A nanobody against a Bacteroidota HTH cro/C1-type domain-containing protein

A surface that mixes aromatic rings, charged side chains and exposed peptide groups poses a double problem: a binder must cover the nonpolar parts while replacing the water it strips from the polar ones. Such a site occurs on the target, an HTH cro/C1-type domain-containing protein from Bacteroidota, of which the sequence below may be one domain. All structures and binding outcomes described here are computed, not measured.

Target sequence: MAKQKKATPPPTDFDIFLKKVGDRMREIRTKKGFSNYEIFAFEHNLGRSQYGKYENGTEDLRLSSLHKVISSFDMTFEEFFSEGFE

Starting nanobody (VHH): QVKLQQSGGGLVQPGGSLRLSCAASESNGIIIWSGWYRQAPGNQRELVATIFFTGRTTYADSVKGRFTISRDNAKNTVYLQMNNLEPGDTAVYYCNLIVLILDEPGGEYWGQGTQVTVSS

Modelled complex:
């Protein structure tokens, strides 16, 4: 059963999707040996503050920005979305 | 601005079939996730079926084996094939899409709803 909507509305399906994208980014980054997201972002010219917001699922997502992050992992879209999205 | 157009509902006898369509107007985007929901009078809206960018699908137990969700990437359209319909399937059906857009923020979009009525 979905959460009741009272003082604070529940996250939308898009909000949930953004969280999953961020979680997947964090998982891949850490598997590649980057324990610090700021170092990863700096080395790949991703904007440290912006990338951090992507990992937290708190920033609007453009397809072009997502492509840049996924390319920084040396992955395809299919590979990126193969795990963690139910 | 993404607009969704639903079609394909109507009145059908028990055991009959209908195919619902939901077309998105955005040409610079991809449908990353699609869902069909339904709502009968007096009930909460319930998720019926989903399809993810990778092709992975899910179905509510009440429709499994009878309904099939699919998509046509070239047409940016999502379909719900409904077979062996029962009176309990009577509801307004809504499509819900998550769309990523090339150089604009993506989002969640809802179709206008279409009535499906299963009646003798």
């Amino acid at each position: 059963m979905a959460k009741q909507k009272k003082a604070t509305p529940p996250p939308t399906d898009f909000d949930i999707f953004l969280k999953k994208v961020g979680d997947r980014m964090r998982e891949i980054r850490t598997k590649k040996g980057f324990s610090n997201y700021e170092i990863f972002a700096f080395e790949h010219n991703l904007g440290r503050s912006q990338y951090g917001k992507y990992e937290n699922g708190t920033e609007d997502l453009r397809l072009s920005s997502l492509h840049k992050v996924i390319s920084s992992f040396d992955m395809t879209f299919e590979e990126f979305f193969s795990e963690g999205f139910e | 601005q993404v607009k969704l157009q639903q079609s394909g509902g109507g009145l059908v006898q028990p055991g009959g079939s209908l195919r619902l369509s939901c077309a998105a107007s955005e040409s610079n985007g991809i449908i990353i996730w699609s869902g069909w929901y339904r709502q009968a009078p007096g009930n909460q809206r319930e998720l019926v079926a989903t399809i993810f960018f990778t092709g992975r699908t899910t179905y509510a137990d009440s429709v499994k084996g009878r309904f099939t969700i699919s998509r046509d990437n070239a047409k940016n359209t999502v379909y719900l094939q409904m077979n062996n319909l029962e009176p309990g399937d009577t509801a307004v059906y809504y499509c819900n899409l998550i769309v990523l857009i090339l150089d604009e923020p993506g989002g969640e979009y809802w179709g206008q709803g279409t009535q499906v009525t299963v009646s003798s």

Numbering runs sequentially along each chain and follows no antibody scheme. In the starting model, the binder's CDR1 and CDR2 loops meet target Phe17, Leu63, Phe81, Phe85 and Glu86. Its CDR3 follows the target from Asp60 to Ser64 and also covers target Asp13, Phe14 and Phe17, while framework Tyr37 hydrogen-bonds to that aspartate. Every substitution is in the binder, and the starting design is the first running best.

Trial 1. With leucine in place of Phe52, aspartate in place of Thr54, threonine in place of Ile98 and arginine in place of Glu104, predicted affinity is far lower. In the running best, Phe52 and Thr54 lie against target Phe81, and Ile98 covers target Asp13, Phe14 and Phe17. The variant has no reliable bound model. Less hydrocarbon and a new charge beside these rings plausibly hurt, but the four effects cannot be separated.

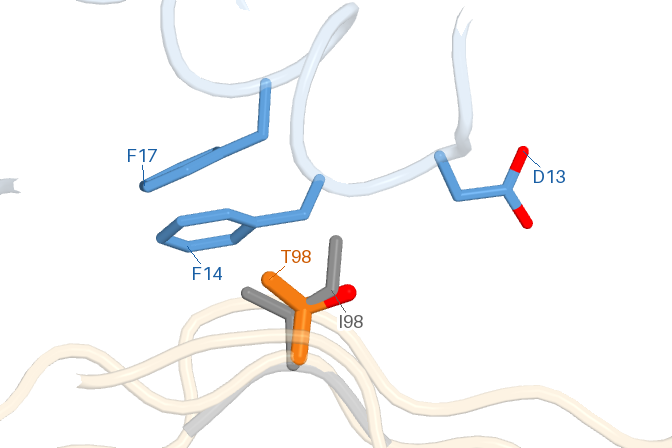
Threonine in place of Ile98, overlaid on the earlier pose by target Asp13, Phe14 and Phe17, with the old side chain gray, the new one orange and target residues blue. Here and below, any dashes link polar atoms that lie close in one sampled model; the text follows the consensus of the predictions, so the two can differ.

Trial 2. Aspartate in place of both Ile32 and Phe53, arginine in place of Leu100 and tyrosine in place of Glu108 give a design far inferior by the score. Binder Ile32 and Leu100 ordinarily rest on target Phe17. No trustworthy complex emerges, though the cost of burying charges against an aromatic ring is a likely contributor.

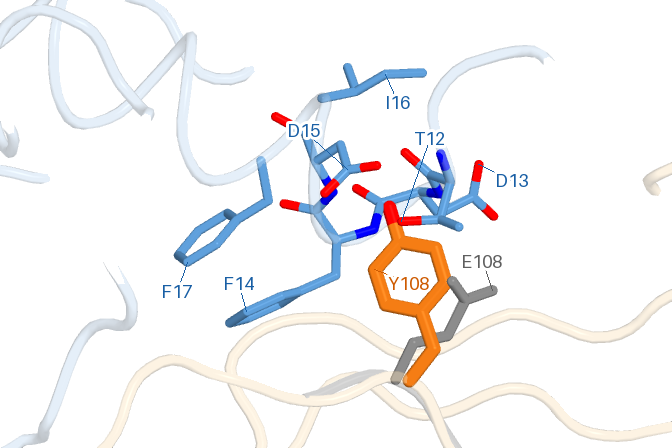
Tyrosine in place of Glu108, overlaid on the earlier pose near target Asp13, Phe14 and Phe17.

Trial 3. A variant with phenylalanine in place of Ile30, tyrosine in place of Ile98 and valine in place of both Asn96 and Glu108 greatly underperforms in silico. Phe30 still meets target Leu63, and Tyr98 hydrogen-bonds to the target Asp13 backbone, which position 108 no longer does. Elsewhere, binder Thr54 leaves target Phe81 and binder Leu100 leaves target Phe17, suggesting that the new side chains disturb the wider fit.

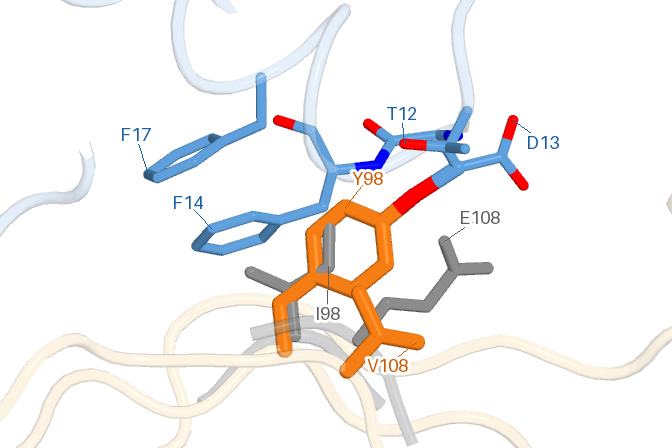
Tyrosine in place of Ile98 and valine in place of Glu108, with target Asp13, Phe14 and Phe17.

Trial 4. Leucine goes in place of Ile101 and lysine in place of Glu108, and predicted affinity is much lower. Glu108 sits close to the like charge of target Asp13, so a cation might seem attractive. However, the glutamate also hydrogen-bonds to that residue's backbone and lies against target Phe14. Lysine may be unable to do the same, although the variant cannot be placed with confidence.

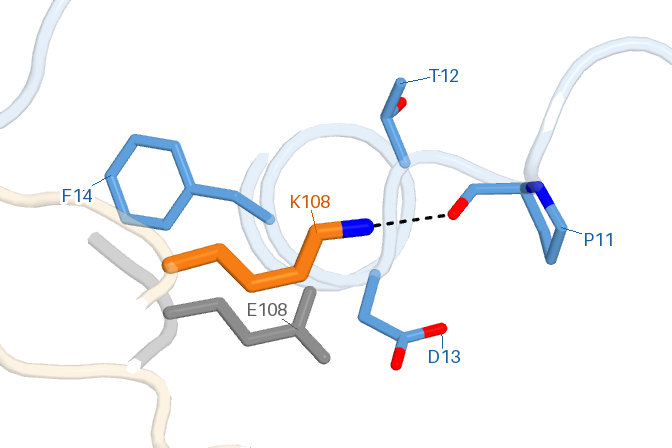
Lysine in place of Glu108, with target Pro11 through Phe14.

Trial 5. Histidine in place of Asn28, leucine in place of Trp33 and threonine in place of both Ser34 and Val99 prove far inferior by the score. Of the original residues, only Trp33 even grazes the target, at Asp13, and the variant's binding mode is uncertain. Direct contacts do not explain this loss.

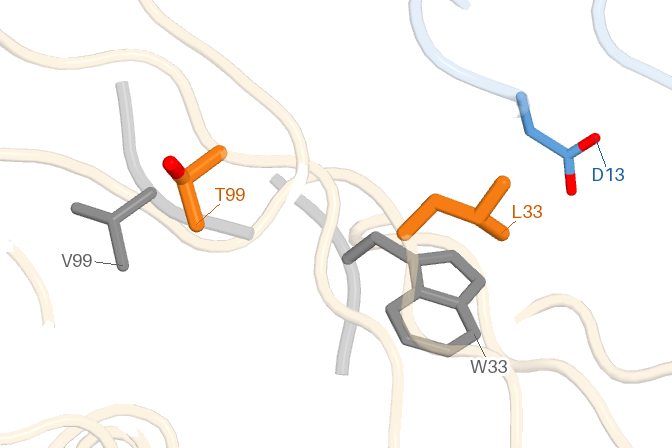
Leucine in place of Trp33 and threonine in place of Val99, with target Asp13.

Trial 6. With glutamine in place of Glu104 and leucine in place of Gly107, the nanobody underperforms heavily in silico. Both CDR3 positions start with only marginal contact, and no dependable complex is obtained. Since glycine permits backbone angles that leucine disfavors, the cause may lie in the shape of the loop.

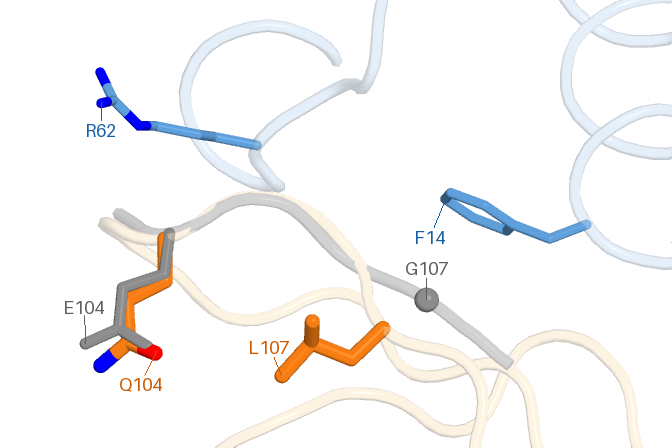
Glutamine in place of Glu104 and leucine in place of Gly107, with target Phe14 and Arg62.

Trial 7. Lysine in place of both Thr54 and Gly106, leucine in place of Asn96 and asparagine in place of Gly107 leave predicted affinity far lower. In the running best, Thr54 touches target Phe81 and Gly106 makes a main-chain hydrogen bond with target Leu61. Replacing two consecutive glycines could distort that pairing, but the variant's contacts are unresolved.

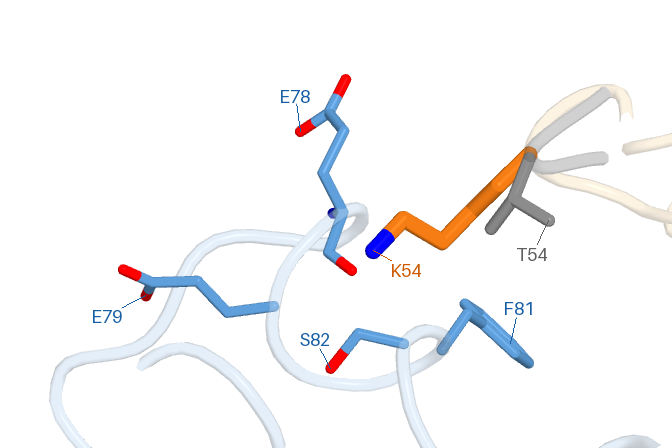
Lysine in place of Thr54, overlaid on the earlier pose near target Glu78, Phe81 and Ser82.

Trial 8. The pairing of valine in place of Ile32 with leucine in place of Phe52 is inferior by the score. Val32 keeps target Phe17 and Leu52 keeps target Phe85, but both lose target Phe81. Gains elsewhere, including a salt bridge from binder Arg56 to target Glu86, do not compensate. Both new residues are nonpolar but smaller, so reach appears to matter along with hydrophobicity.

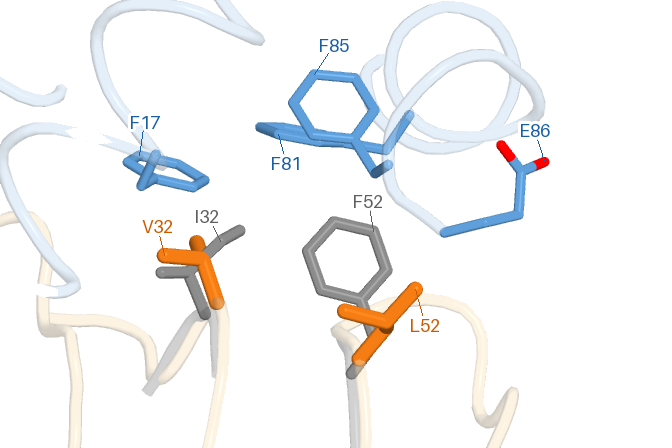
Leucine in place of Phe52 and valine in place of Ile32, with target Phe17, Phe81 and Phe85.

Trial 9. When tyrosine stands in place of Leu102 and proline in place of Glu108, predicted affinity is much lower. Tyr102 preserves the hydrogen bonds to target Ser64 and adds packing against target Leu63. Pro108 retains target Phe14 but gives up the bond to the target Asp13 backbone, and binder Arg56 loses its bond to target Phe85. Proline, which also constrains the main chain, is the likelier cause, though it is not tested alone.

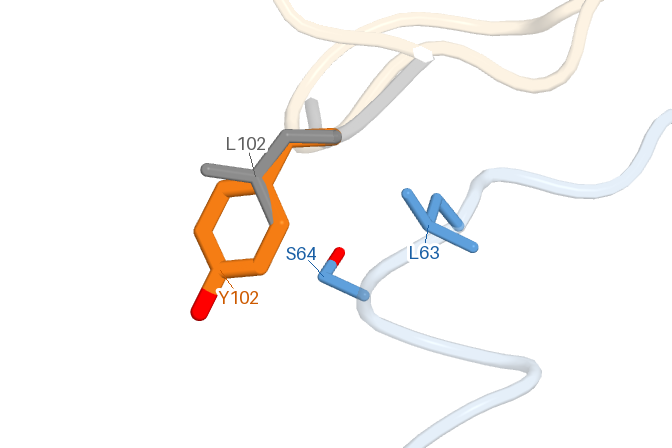
Tyrosine in place of Leu102, with target Leu63 and Ser64.

Trial 10. This trial puts tyrosine in place of Phe53, threonine in place of Asp103, tryptophan in place of Pro105 and aspartate in place of Gly106, and it greatly underperforms in silico. Originally, Asp103 hydrogen-bonds to target Arg62 and Ser64, Pro105 rests on target Asp60, and Gly106 pairs with target Leu61. Without a credible model of the complex, disruption of this closely fitted segment remains an inference.

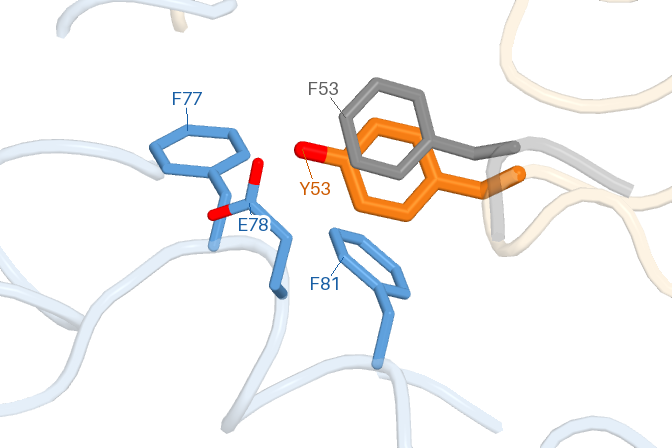
Tyrosine in place of Phe53, overlaid on the earlier pose by target Phe77, Glu78 and Phe81.

Trial 11. Tyrosine in place of each of Phe53, Gly106 and Glu108, with lysine in place of Glu104, is far inferior by the score. Gly106 and Glu108 normally bond to the target main chain at Leu61 and Asp13, respectively. Bulky rings may not fit so close to the backbone, though the variant's placement is too uncertain to show this.

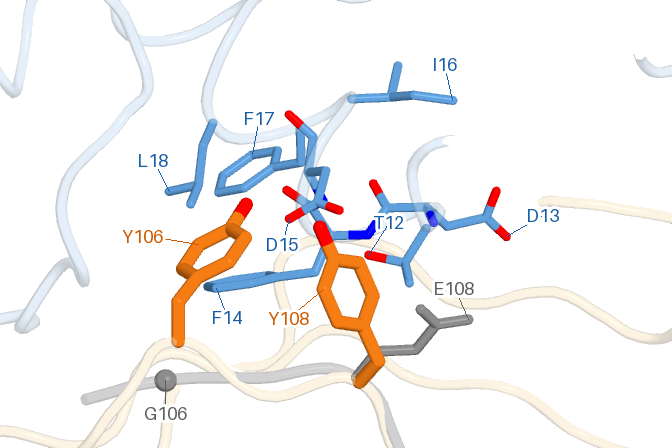
Tyrosine in place of Glu108 and Gly106, overlaid on the earlier pose along target Thr12 through Leu18.

Trial 12. With leucine in place of Ile32 and glycine in place of Thr54, predicted affinity is far lower. Both original residues touch target Phe81, and the variant finds no convincing bound arrangement. Leucine moves the branch point of isoleucine and glycine removes a side chain altogether, so poorer shape complementarity or a looser CDR2 could be responsible.

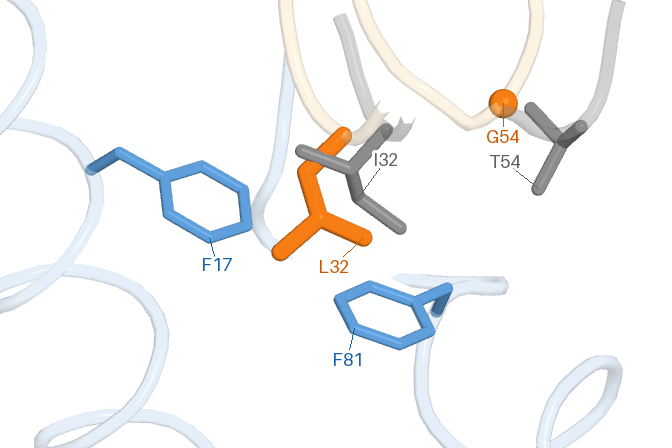
Leucine in place of Ile32 and glycine in place of Thr54, with target Phe17 and Phe81.

Trial 13. A design with valine in place of both Phe53 and Glu104, isoleucine in place of Thr54 and glutamine in place of Leu102 outperforms the running best in silico. Whereas Phe53 only brushes the surface, Val53 settles against target Phe77 and Phe81. Ile54 keeps target Phe81 and adds target Glu78. Gln102 maintains the backbone-mediated bonds to target Ser64, and Val104 stays peripheral. Binder Ile30, Trp33 and Leu100 also gain contact with target Phe77, Lys20 and Leu61, respectively. Closer nonpolar packing by CDR2 is a reasonable explanation, although no substitution is isolated. All four are carried forward.

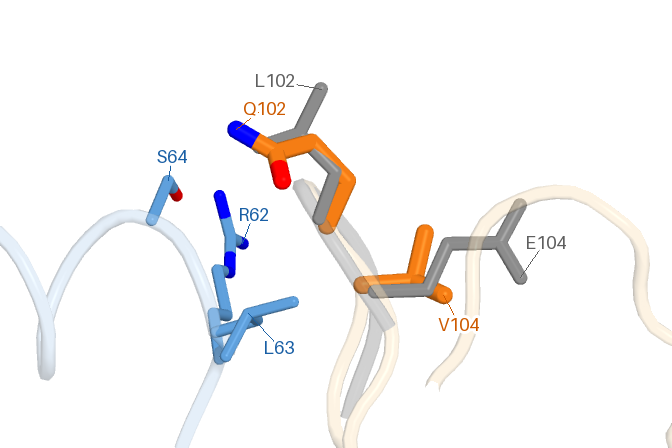
Glutamine in place of Leu102 and valine in place of Glu104, with target Arg62, Leu63 and Ser64.

Trial 14. Isoleucine goes in place of Gly35 and tryptophan in place of Phe52, and predicted affinity is higher. Phe52 lies against target Phe81 and Phe85, whereas the larger indole spans target Phe17, Lys20, Phe85 and Glu86, with binder Ile32 picking up target Phe81. Ile35 reaches target Asp13 from a position that previously offered almost no contact, and binder Trp33 moves from target Lys20 to Ile16. The added bulk seems to fill spare room at the interface. Both substitutions join the running best and share the credit.

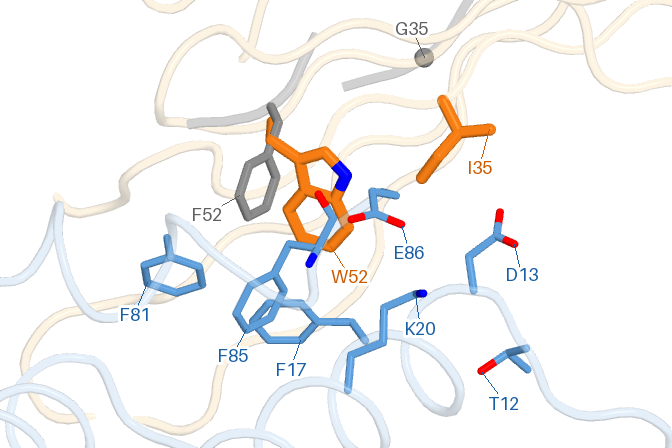
Tryptophan in place of Phe52 and isoleucine in place of Gly35, with target Asp13, Phe17, Lys20, Phe85 and Glu86.

Trial 15. Leucine in place of Gly29, phenylalanine in place of both Trp52 and Val53, and tyrosine in place of Gln102 make the design inferior by the score. Phe52 returns to target Phe81 and Phe85, surrendering target Phe17, Lys20 and Glu86, and binder Arg56 loses its bond to the target Ser82 backbone. Phe53 and Tyr102 keep their predecessors' partners, while Leu29 makes no lasting contact. This pattern supports a role for tryptophan without proving it.

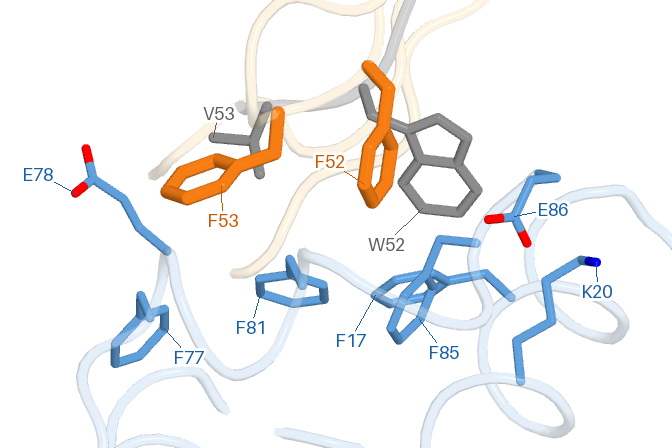
Phenylalanine in place of Trp52 and Val53, with target Phe17, Lys20, Phe77, Phe81 and Phe85.

Trial 16. With valine in place of Ile101 and methionine in place of Gly107, the design underperforms by a wide margin in silico. The binder shifts on the target, and position 101 loses its main-chain hydrogen bond with target Leu63. Binder Leu100 parts from target Leu61, as do binder Trp52 and Arg56 from target Glu86. A change in CDR3 shape, perhaps from replacing the glycine, apparently propagates across the interface.

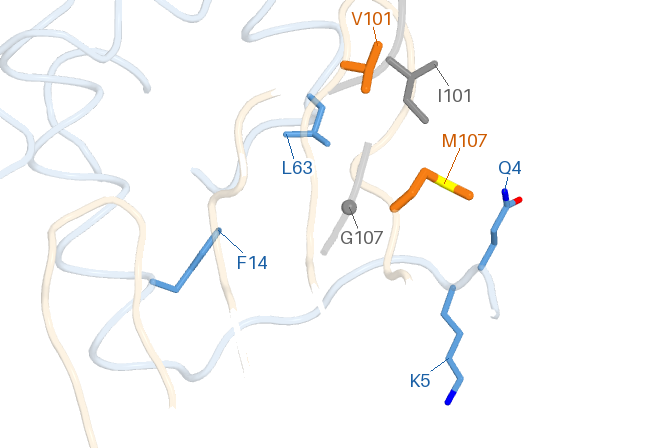
Valine in place of Ile101 and methionine in place of Gly107, with target Phe14 and Leu63.

Trial 17. Tyrosine in place of Trp52, glutamine in place of Arg56 and leucine in place of both Ile101 and Gly106 give a much lower predicted affinity. In the running best, Arg56 bonds to the backbone of target Ser82 and Phe85, while Ile101 and Gly106 pair with target Leu63 and Leu61. The variant cannot be modelled reliably, but it probably weakens the CDR2 and CDR3 anchors together.

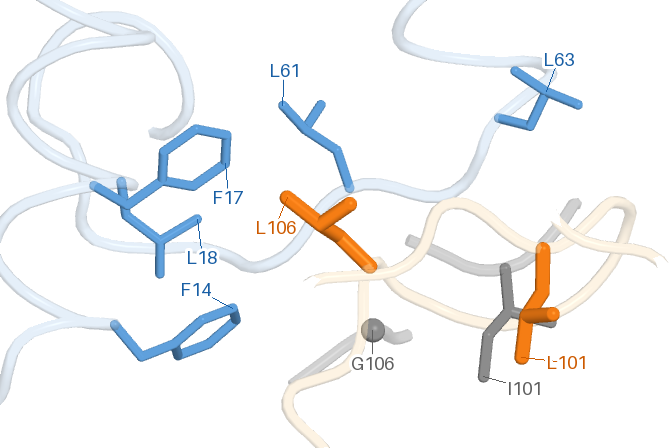
Leucine in place of Gly106 and Ile101, with target Phe14, Phe17, Leu61 and Leu63.

Trial 18. The variant with lysine in place of Ile32 and leucine in place of Ile35 is far inferior by the score. Ile32 sits among target Phe17, Phe77 and Phe81, and Ile35 touches target Asp13. No well-defined complex results. Burying an ammonium group among those rings is probably costly, though the altered branching at position 35 may contribute.

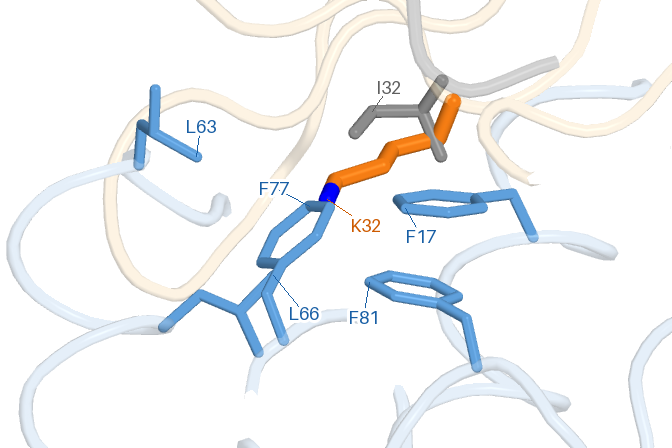
Lysine in place of Ile32, overlaid on the earlier pose among target Phe17, Phe77 and Phe81.

The best design overall is that of trial 14, whose predicted affinity is far higher than that of the start and whose interface is modelled with confidence. It carries Ile35, Trp52, Val53, Ile54, Gln102 and Val104.

Final sequence: QVKLQQSGGGLVQPGGSLRLSCAASESNGIIIWSIWYRQAPGNQRELVATIWVIGRTTYADSVKGRFTISRDNAKNTVYLQMNNLEPGDTAVYYCNLIVLIQDVPGGEYWGQGTQVTVSS

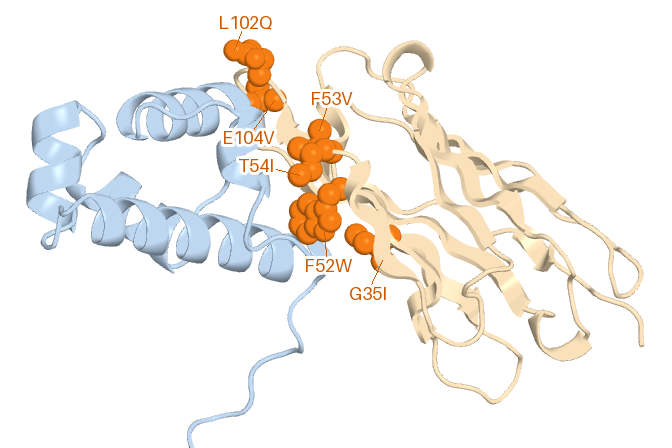
The whole final complex, with the target pale blue, the binder pale orange and side chains that differ from the start as orange spheres.

The predictions favor a binder that covers the target's phenylalanines with closely fitting nonpolar side chains: isoleucine at binder positions 32 and 98, leucine at 100, and tryptophan at 52 beside the branched Val53 and Ile54. Around target Asp13, they favor packing from binder Ile35 and hydrogen bonds from binder Tyr37 and Asn96, with binder Glu108 engaging the backbone despite the nearby like charge. Binder Arg56 holds the backbone near the target's C-terminus.

They also favor a CDR3 whose main chain pairs with target Leu61, Leu63 and Ser64 through binder positions 106, 101 and 102. Position 102 keeps its bonds with several side chains, whereas every variant that replaces binder Ile101, Gly106, Gly107 or Glu108 fares far worse, always in company with other substitutions. On this evidence, the changes to avoid are new charges among the target's rings, smaller side chains at binder positions 32 and 52, and anything likely to reshape the CDR3 backbone.